# Side-chain replacements in a minibinder against bacterial dUTP diphosphatase

This site on bacterial dUTP diphosphatase poses a mixed chemical problem: aliphatic and aromatic side chains lie beside lysines and exposed backbone. A binder has to cover nonpolar surface while compensating any polar groups that it takes away from water.

Target sequence: MRKVAKFSKVSFEQFVEDCKGILGDVYIENKMEYLSEKYKNINIPKRSTACSAGHDISTPFNIKMTPHQSITIPTGLRCEMDRDYVMLIFPRSSLGIKKGMTIANTVPVVDADYTYADNEGHIFICIKNNGEDMLELEEGDKIVQAVFVPFGVADEEEITTERTGGIGSTGK

Starting binder, 68 residues: DEEEEERREELLERGEERVRRLIERFGDDDDALYFKARSEVEELLEEARELGIVDEFQERLAEILLSR

A model of the two together, with the target as the first chain:
Amino acid sequence: MRKVAKFSKVSFEQFVEDCKGILGDVYIENKMEYLSEKYKNINIPKRSTACSAGHDISTPFNIKMTPHQSITIPTGLRCEMDRDYVMLIFPRSSLGIKKGMTIANTVPVVDADYTYADNEGHIFICIKNNGEDMLELEEGDKIVQAVFVPFGVADEEEITTERTGGIGSTGK
Amino acid sequence: DEEEEERREELLERGEERVRRLIERFGDDDDALYFKARSEVEELLEEARELGIVDEFQERLAEILLSR
């Protein structure tokens, strides 16, 4: 099988900045030891078997989601891939089928140049609990899987725009 | 202006109340509390931005979250 991508962690500094969110500097500065432990325990995604297409992405956090709640998970991961490949992200089948978990944008599409974004290509997963019960996952549980797919492009003029921002920064 | 100052105070009180309820429900689960707090205060943070008190709002909520 051809190797076309490499997962790695974003810097600890980038992980902390992206975990800060809307709670601000005072909160996050008092949680540095906690975040350091989360960061140390981030696993590099691997396939379950030699023939699996999906690379399992784990949550760094314990998750408790009430029915209809959505959360955005900073995975601490980034991915370099060959420019003629795209990464597609899917729910793990057990969570999707048995627990009603969905990914908010259905199938996230991660371009090869996202790794050059200002956030170091930090991968976020937004999940929703569509079930009627509490959805509970533990730190280290596999939540989604990444698949690398070769792709073609539509006929168009030359595109030279380069990615510099985070998620969604290459808008019109 | 007195009306705008009242809105600021009311916003701070609403944020504090939401966070205290989350602590009551999730108190020992730092991760659950973190995600719930982010979710519950996001729209209030937009109002804090309009009222020019983002830093005060964030600091006030952080103090409550850290004091448990």

Structures and outcomes here are all computed, so each verdict rests on a prediction and not on a measurement. The binder meets the target mainly through helices 2 and 3. Each candidate is made from, and compared with, the best design so far, called the template. Replacements always refer to the binder.

## A62E and L66D

With A62E and L66D in helix 3, predicted binding is far weaker. In the template, both positions rest against target V26 and Y27, and L66 also reaches target N30. The candidate has no reliable pose, plausibly because two carboxylates are costly to bury on this largely nonpolar patch.

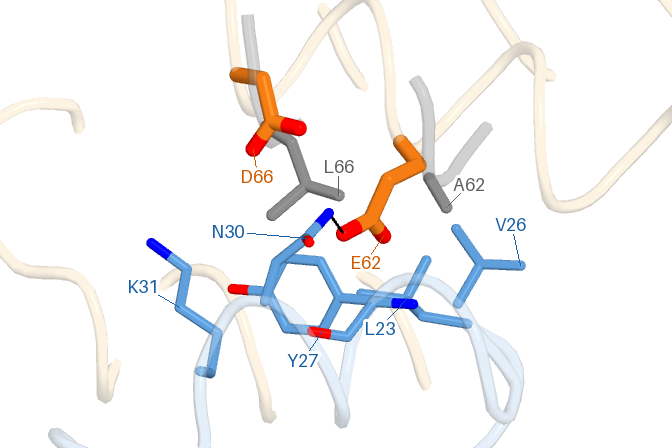
A62E and L66D near target V26, Y27 and N30, with old side chains gray, new ones orange and target residues blue. These views use one predicted model apiece and draw its polar contacts as dashes; the text counts only contacts that most of the models share.

## A37E and E42M

The helix 2 pair A37E and E42M leaves the ranking about the same. E37 settles against target L23 and M42 against target I22, where the old residues only grazed the surface. Binder Y34 and R38 lose contact with target L23, which may offset the gain. The template is unchanged.

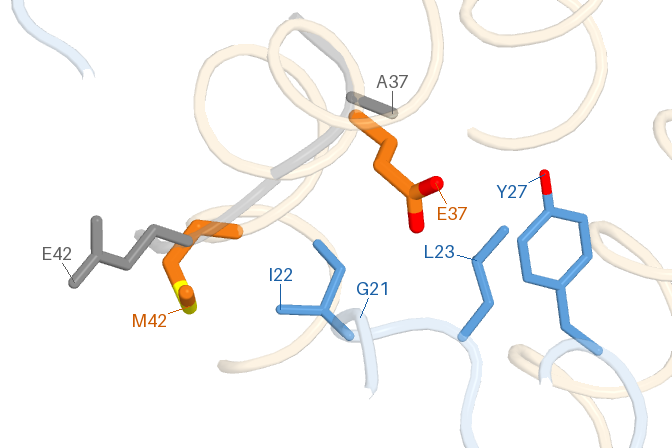
A37E and E42M beside target I22 and L23.

## A32Q and R38H

A32Q and R38H, both in helix 2, rank better. Q32 keeps alanine's contact with target K64 and adds a hydrogen bond to the backbone of target N62, while binder D31 gains another bond to that asparagine. H38 retains arginine's contact with target I22 but not L23. The added hydrogen bonds may explain the gain, though neither replacement is tested alone. Both are carried forward.

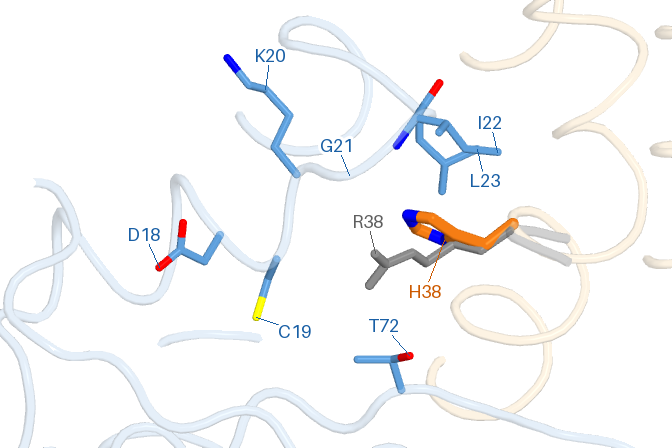
R38H with target I22, L23 and T72.

## Y34V, E59L and A62W

The predicted effect of Y34V, E59L and A62W is strongly negative. In the template, binder Y34 hydrogen-bonds to the backbone of target C19, while E59 and A62 lie against target V26. The candidate cannot be placed with confidence. Valine may be too small or tryptophan too bulky, and none of the three replacements is kept.

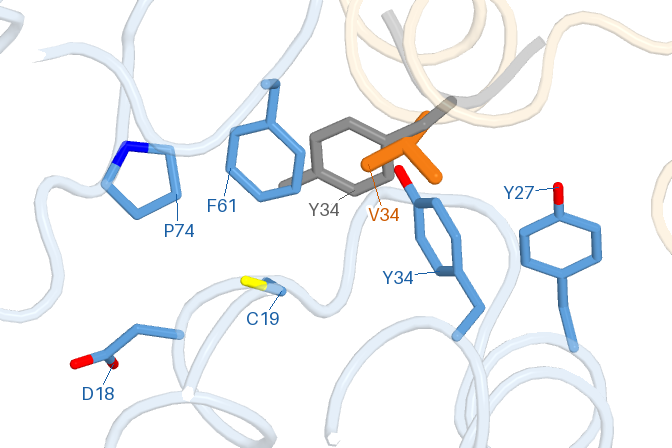
Y34V among target C19, Y27, Y34 and F61.

## Y34F, F35L and Q58F

Together, Y34F, F35L and Q58F make predicted binding far stronger. Without its hydroxyl, ring 34 gives up the backbone bond and nestles among target C19, L23, I28, Y34, L35, F61 and P74. Binder L35 keeps target F61 but loses I71. In helix 3, F58 trades a backbone hydrogen bond for wider contact across target I22, L23 and G24.

Fuller burial of ring 34 in a hydrophobic pocket is a likely contributor, although the effects cannot be separated. All three replacements enter the template.

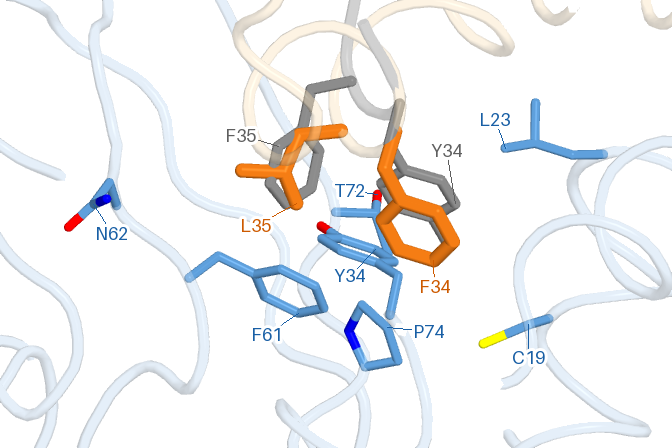
Y34F and F35L with target C19, L23, F61 and P74.

## D31L and F34H

A candidate carrying D31L and F34H ranks far worse and is dropped. Binder D31, in helix 2, forms a salt bridge with target K38 and hydrogen bonds with target Y34 and N62, none of which a leucine side chain can make. Histidine also brings polarity to the pocket that F34 fills. Either mismatch could explain why no dependable pose emerges.

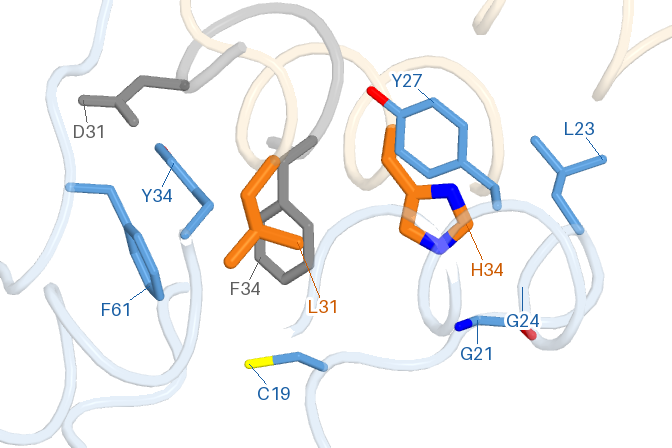
F34H and D31L near target C19, L23, Y34 and F61.

## R25A and Q32K

R25A and Q32K are computed to be highly unfavorable, so the template stands. R25, in helix 1, has only a glancing contact with target T66 to lose. Q32 bonds to the backbone of target N62 and K64, whereas lysine merely brushes N62. The salt bridge from binder D29 to target K64 also disappears. Positive charge so near that lysine may be disruptive.

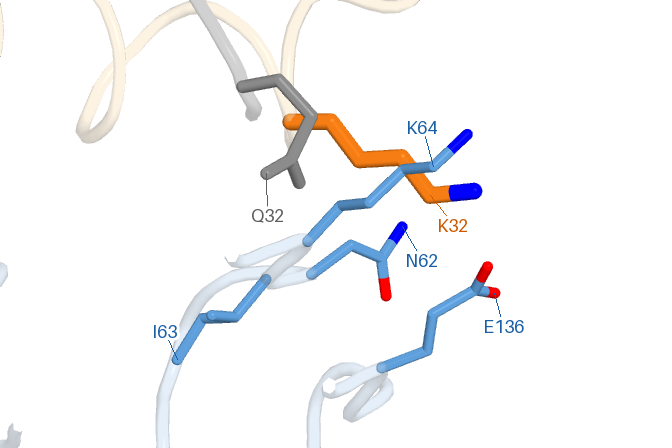
Q32K beside target N62, I63 and K64.

## D31E, Q32E and A37H

Combining D31E, Q32E and A37H gives much weaker predicted binding, and none is retained. E31 still pairs with target K38, E32 pairs with target K64, and H37 reaches target L23 and Y27. However, positions 31 and 32 lose their backbone hydrogen bonds, and binder D29 loses its salt bridge. Exact hydrogen-bond geometry may matter more here than complementary charge.

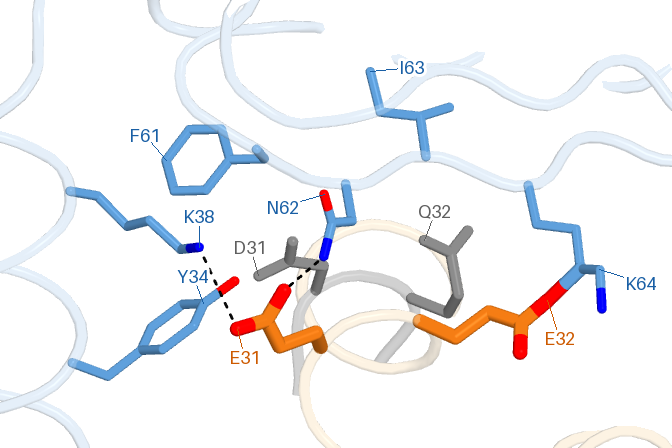
D31E and Q32E with target K38, N62 and K64.

## Q32E and F34I

The Q32E and F34I candidate underperforms in silico by a wide margin and is set aside. E32 touches target K64 without glutamine's backbone bonds. I34 keeps target C19, Y34 and F61 but misses the rest of the pocket, suggesting that hydrophobicity alone does not substitute for the ring's size and shape.

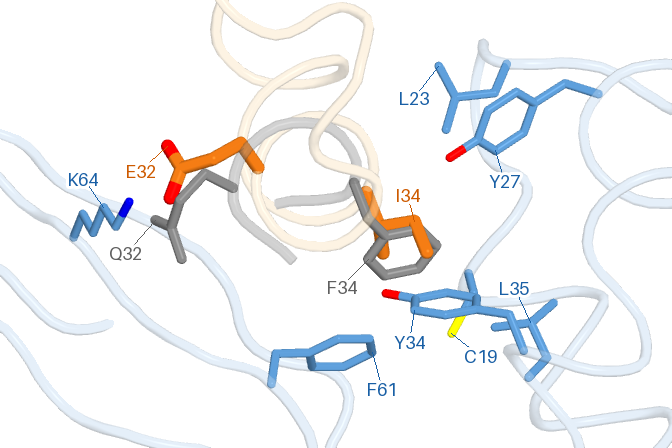
F34I and Q32E near target C19, Y34, F61 and K64.

## D31K and Q32R

D31K with Q32R has a large negative predicted effect, leaving the template in place. No trustworthy pose is found. The pair probably dismantles the hydrogen bonds around target N62 while bringing positive charges toward target K38 and K64.

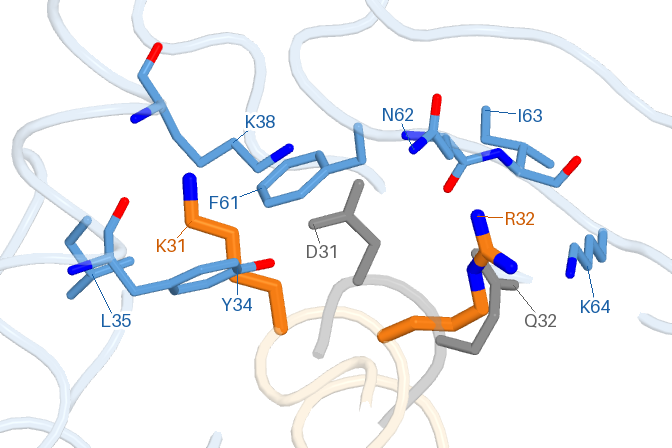
D31K and Q32R laid onto the template's pose, near target K38, N62 and K64.

## A37W, H38L and S39V

In helix 2, A37W, H38L and S39V rank worse and are not adopted. W37 makes fuller contact with target L23 than alanine does, L38 stays on target I22, and V39, like serine, only skims target S70. These contacts do not explain the decline.

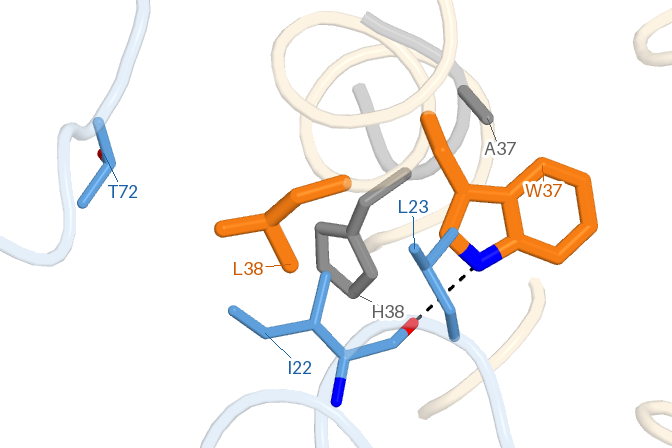
H38L and A37W beside target I22, L23 and T72.

## I23V and E59A

I23V and E59A are computed to be favorable, and both join the template. Binder position 23, in helix 1, has no persistent target contact before or after, and A59 gives up glutamate's marginal contact with target V26. The interface offers no clear reason for the improvement.

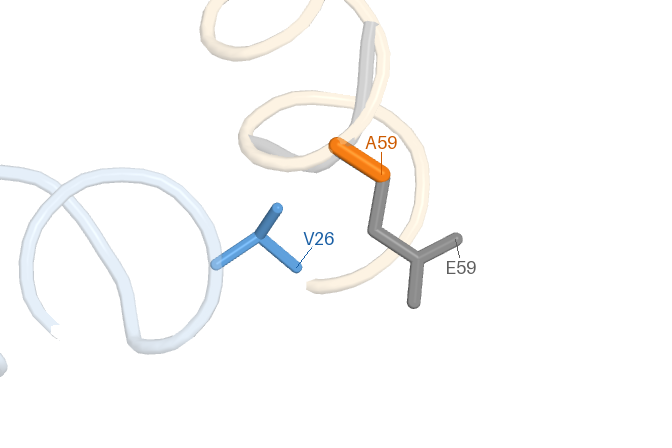
E59A near target V26.

## F34T and F58V

Predicted binding is far weaker with F34T and F58V, and neither is kept. Of the pocket that surrounds F34, threonine reaches only target F61. V58 holds target L23 but loses I22 and G24. An underfilled pocket is a plausible cause, consistent with the earlier valine and isoleucine at position 34.

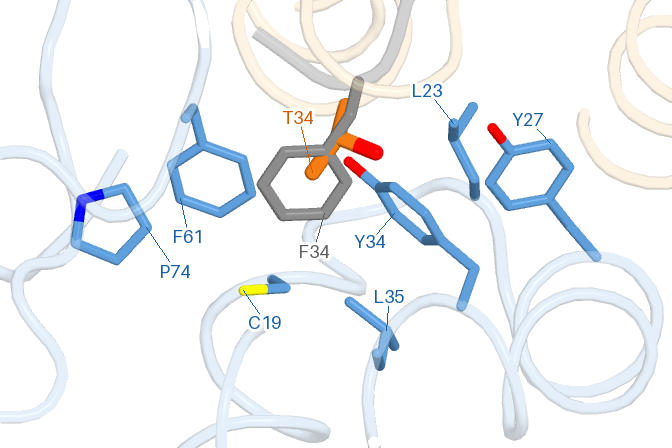
F34T among target C19, L23, Y34, F61 and P74.

## L22V and F58Q

The candidate with L22V and F58Q outperforms the template in silico and replaces it. Binder position 22, in helix 1, stays off the interface. The restored Q58 hydrogen-bonds to the backbone of target G21 and I22 while still touching L23 and G24, and binder S39 gains a bond to the backbone of target T72. Exposed backbone may suit an amide better than a ring, so Q58F may have been a passenger in its earlier group.

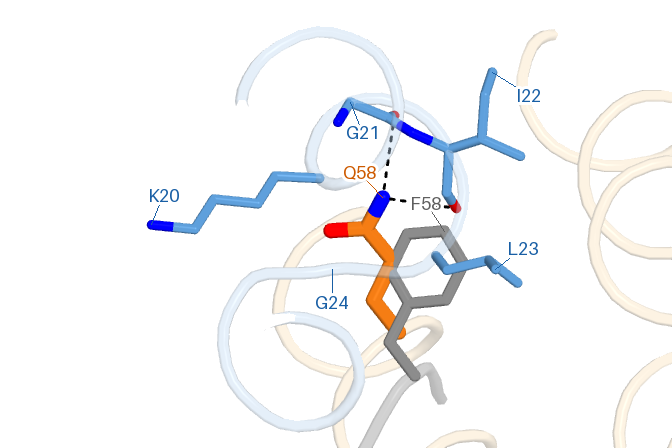
F58Q with target G21, I22, L23 and G24.

## D1S and K36N

The predicted effect of D1S and K36N is roughly neutral, and the template stays. The binder's first residue makes no lasting contact in either form. In helix 2, K36 bonds to the backbone of target K64 and leans on I71, while N36 bonds to target Q69, perhaps an even exchange.

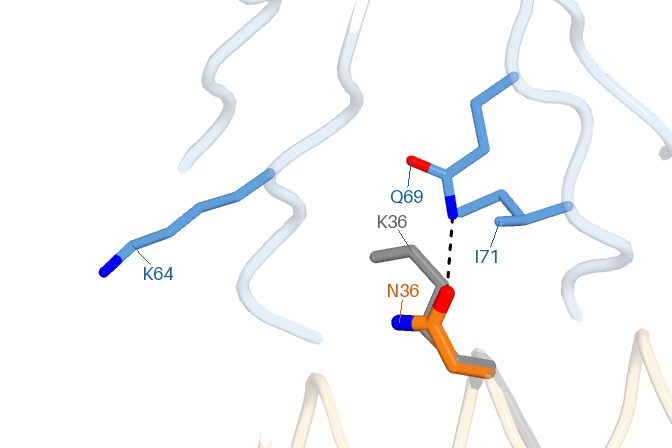
K36N near target K64, Q69 and I71.

## D31L, Q32E and K36D

D31L, Q32E and K36D rank far worse and are discarded. L31 loses all of aspartate's steady contacts, and E32 only grazes target Y34 and N62. D36 bonds to target Q69 in place of the K64 backbone. Since asparagine makes the same switch with little effect, positions 31 and 32 are the likelier cause, though the added negative charge at 36 could contribute.

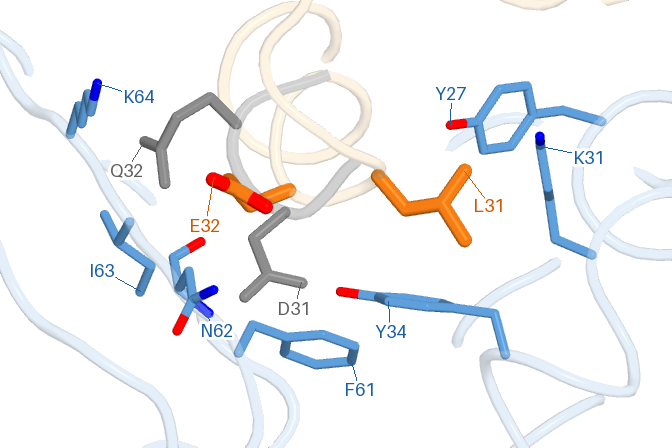
D31L and Q32E beside target Y34, N62 and K64.

## The final design

The best design is the L22V and F58Q candidate, which ranks far better than the start and has a confidently predicted interface. It carries L22V, I23V, A32Q, Y34F, F35L, R38H and E59A, with position 58 back at glutamine.

Final sequence: DEEEEERREELLERGEERVRRVVERFGDDDDQLFLKAHSEVEELLEEARELGIVDEFQARLAEILLSR

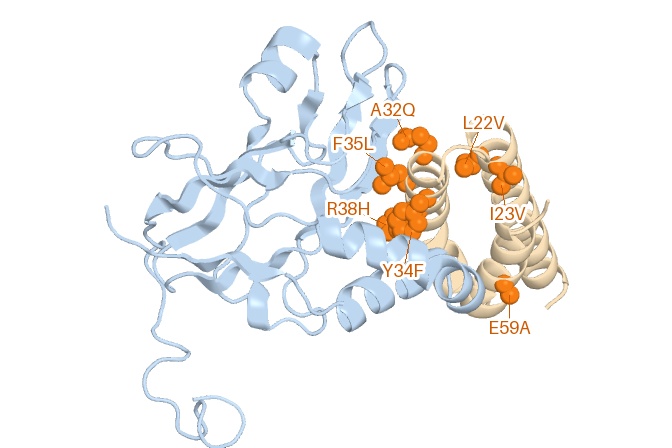
The final complex, with the target pale blue, the binder pale orange and side chains that differ from the start as orange spheres.

## What this target wants

The predictions favor a nonpolar aromatic anchor beside a precise polar network, though every replacement is judged in combination. Binder F34 fills the pocket of target C19, L23, Y34, L35 and F61. A short acid at 31 engages target K38, Y34 and N62, a neutral amide at 32 bonds to the backbone of target N62 and K64, and binder D29 pairs with that lysine.

In helix 3, the predictions favor glutamine at 58 for the backbone of target G21 and I22, and nonpolar A62, L65 and L66 around target Y27. They disfavor candidates with smaller or more polar residues at 34, substitutes for D31, either charge at 32, or acids at 62 and 66.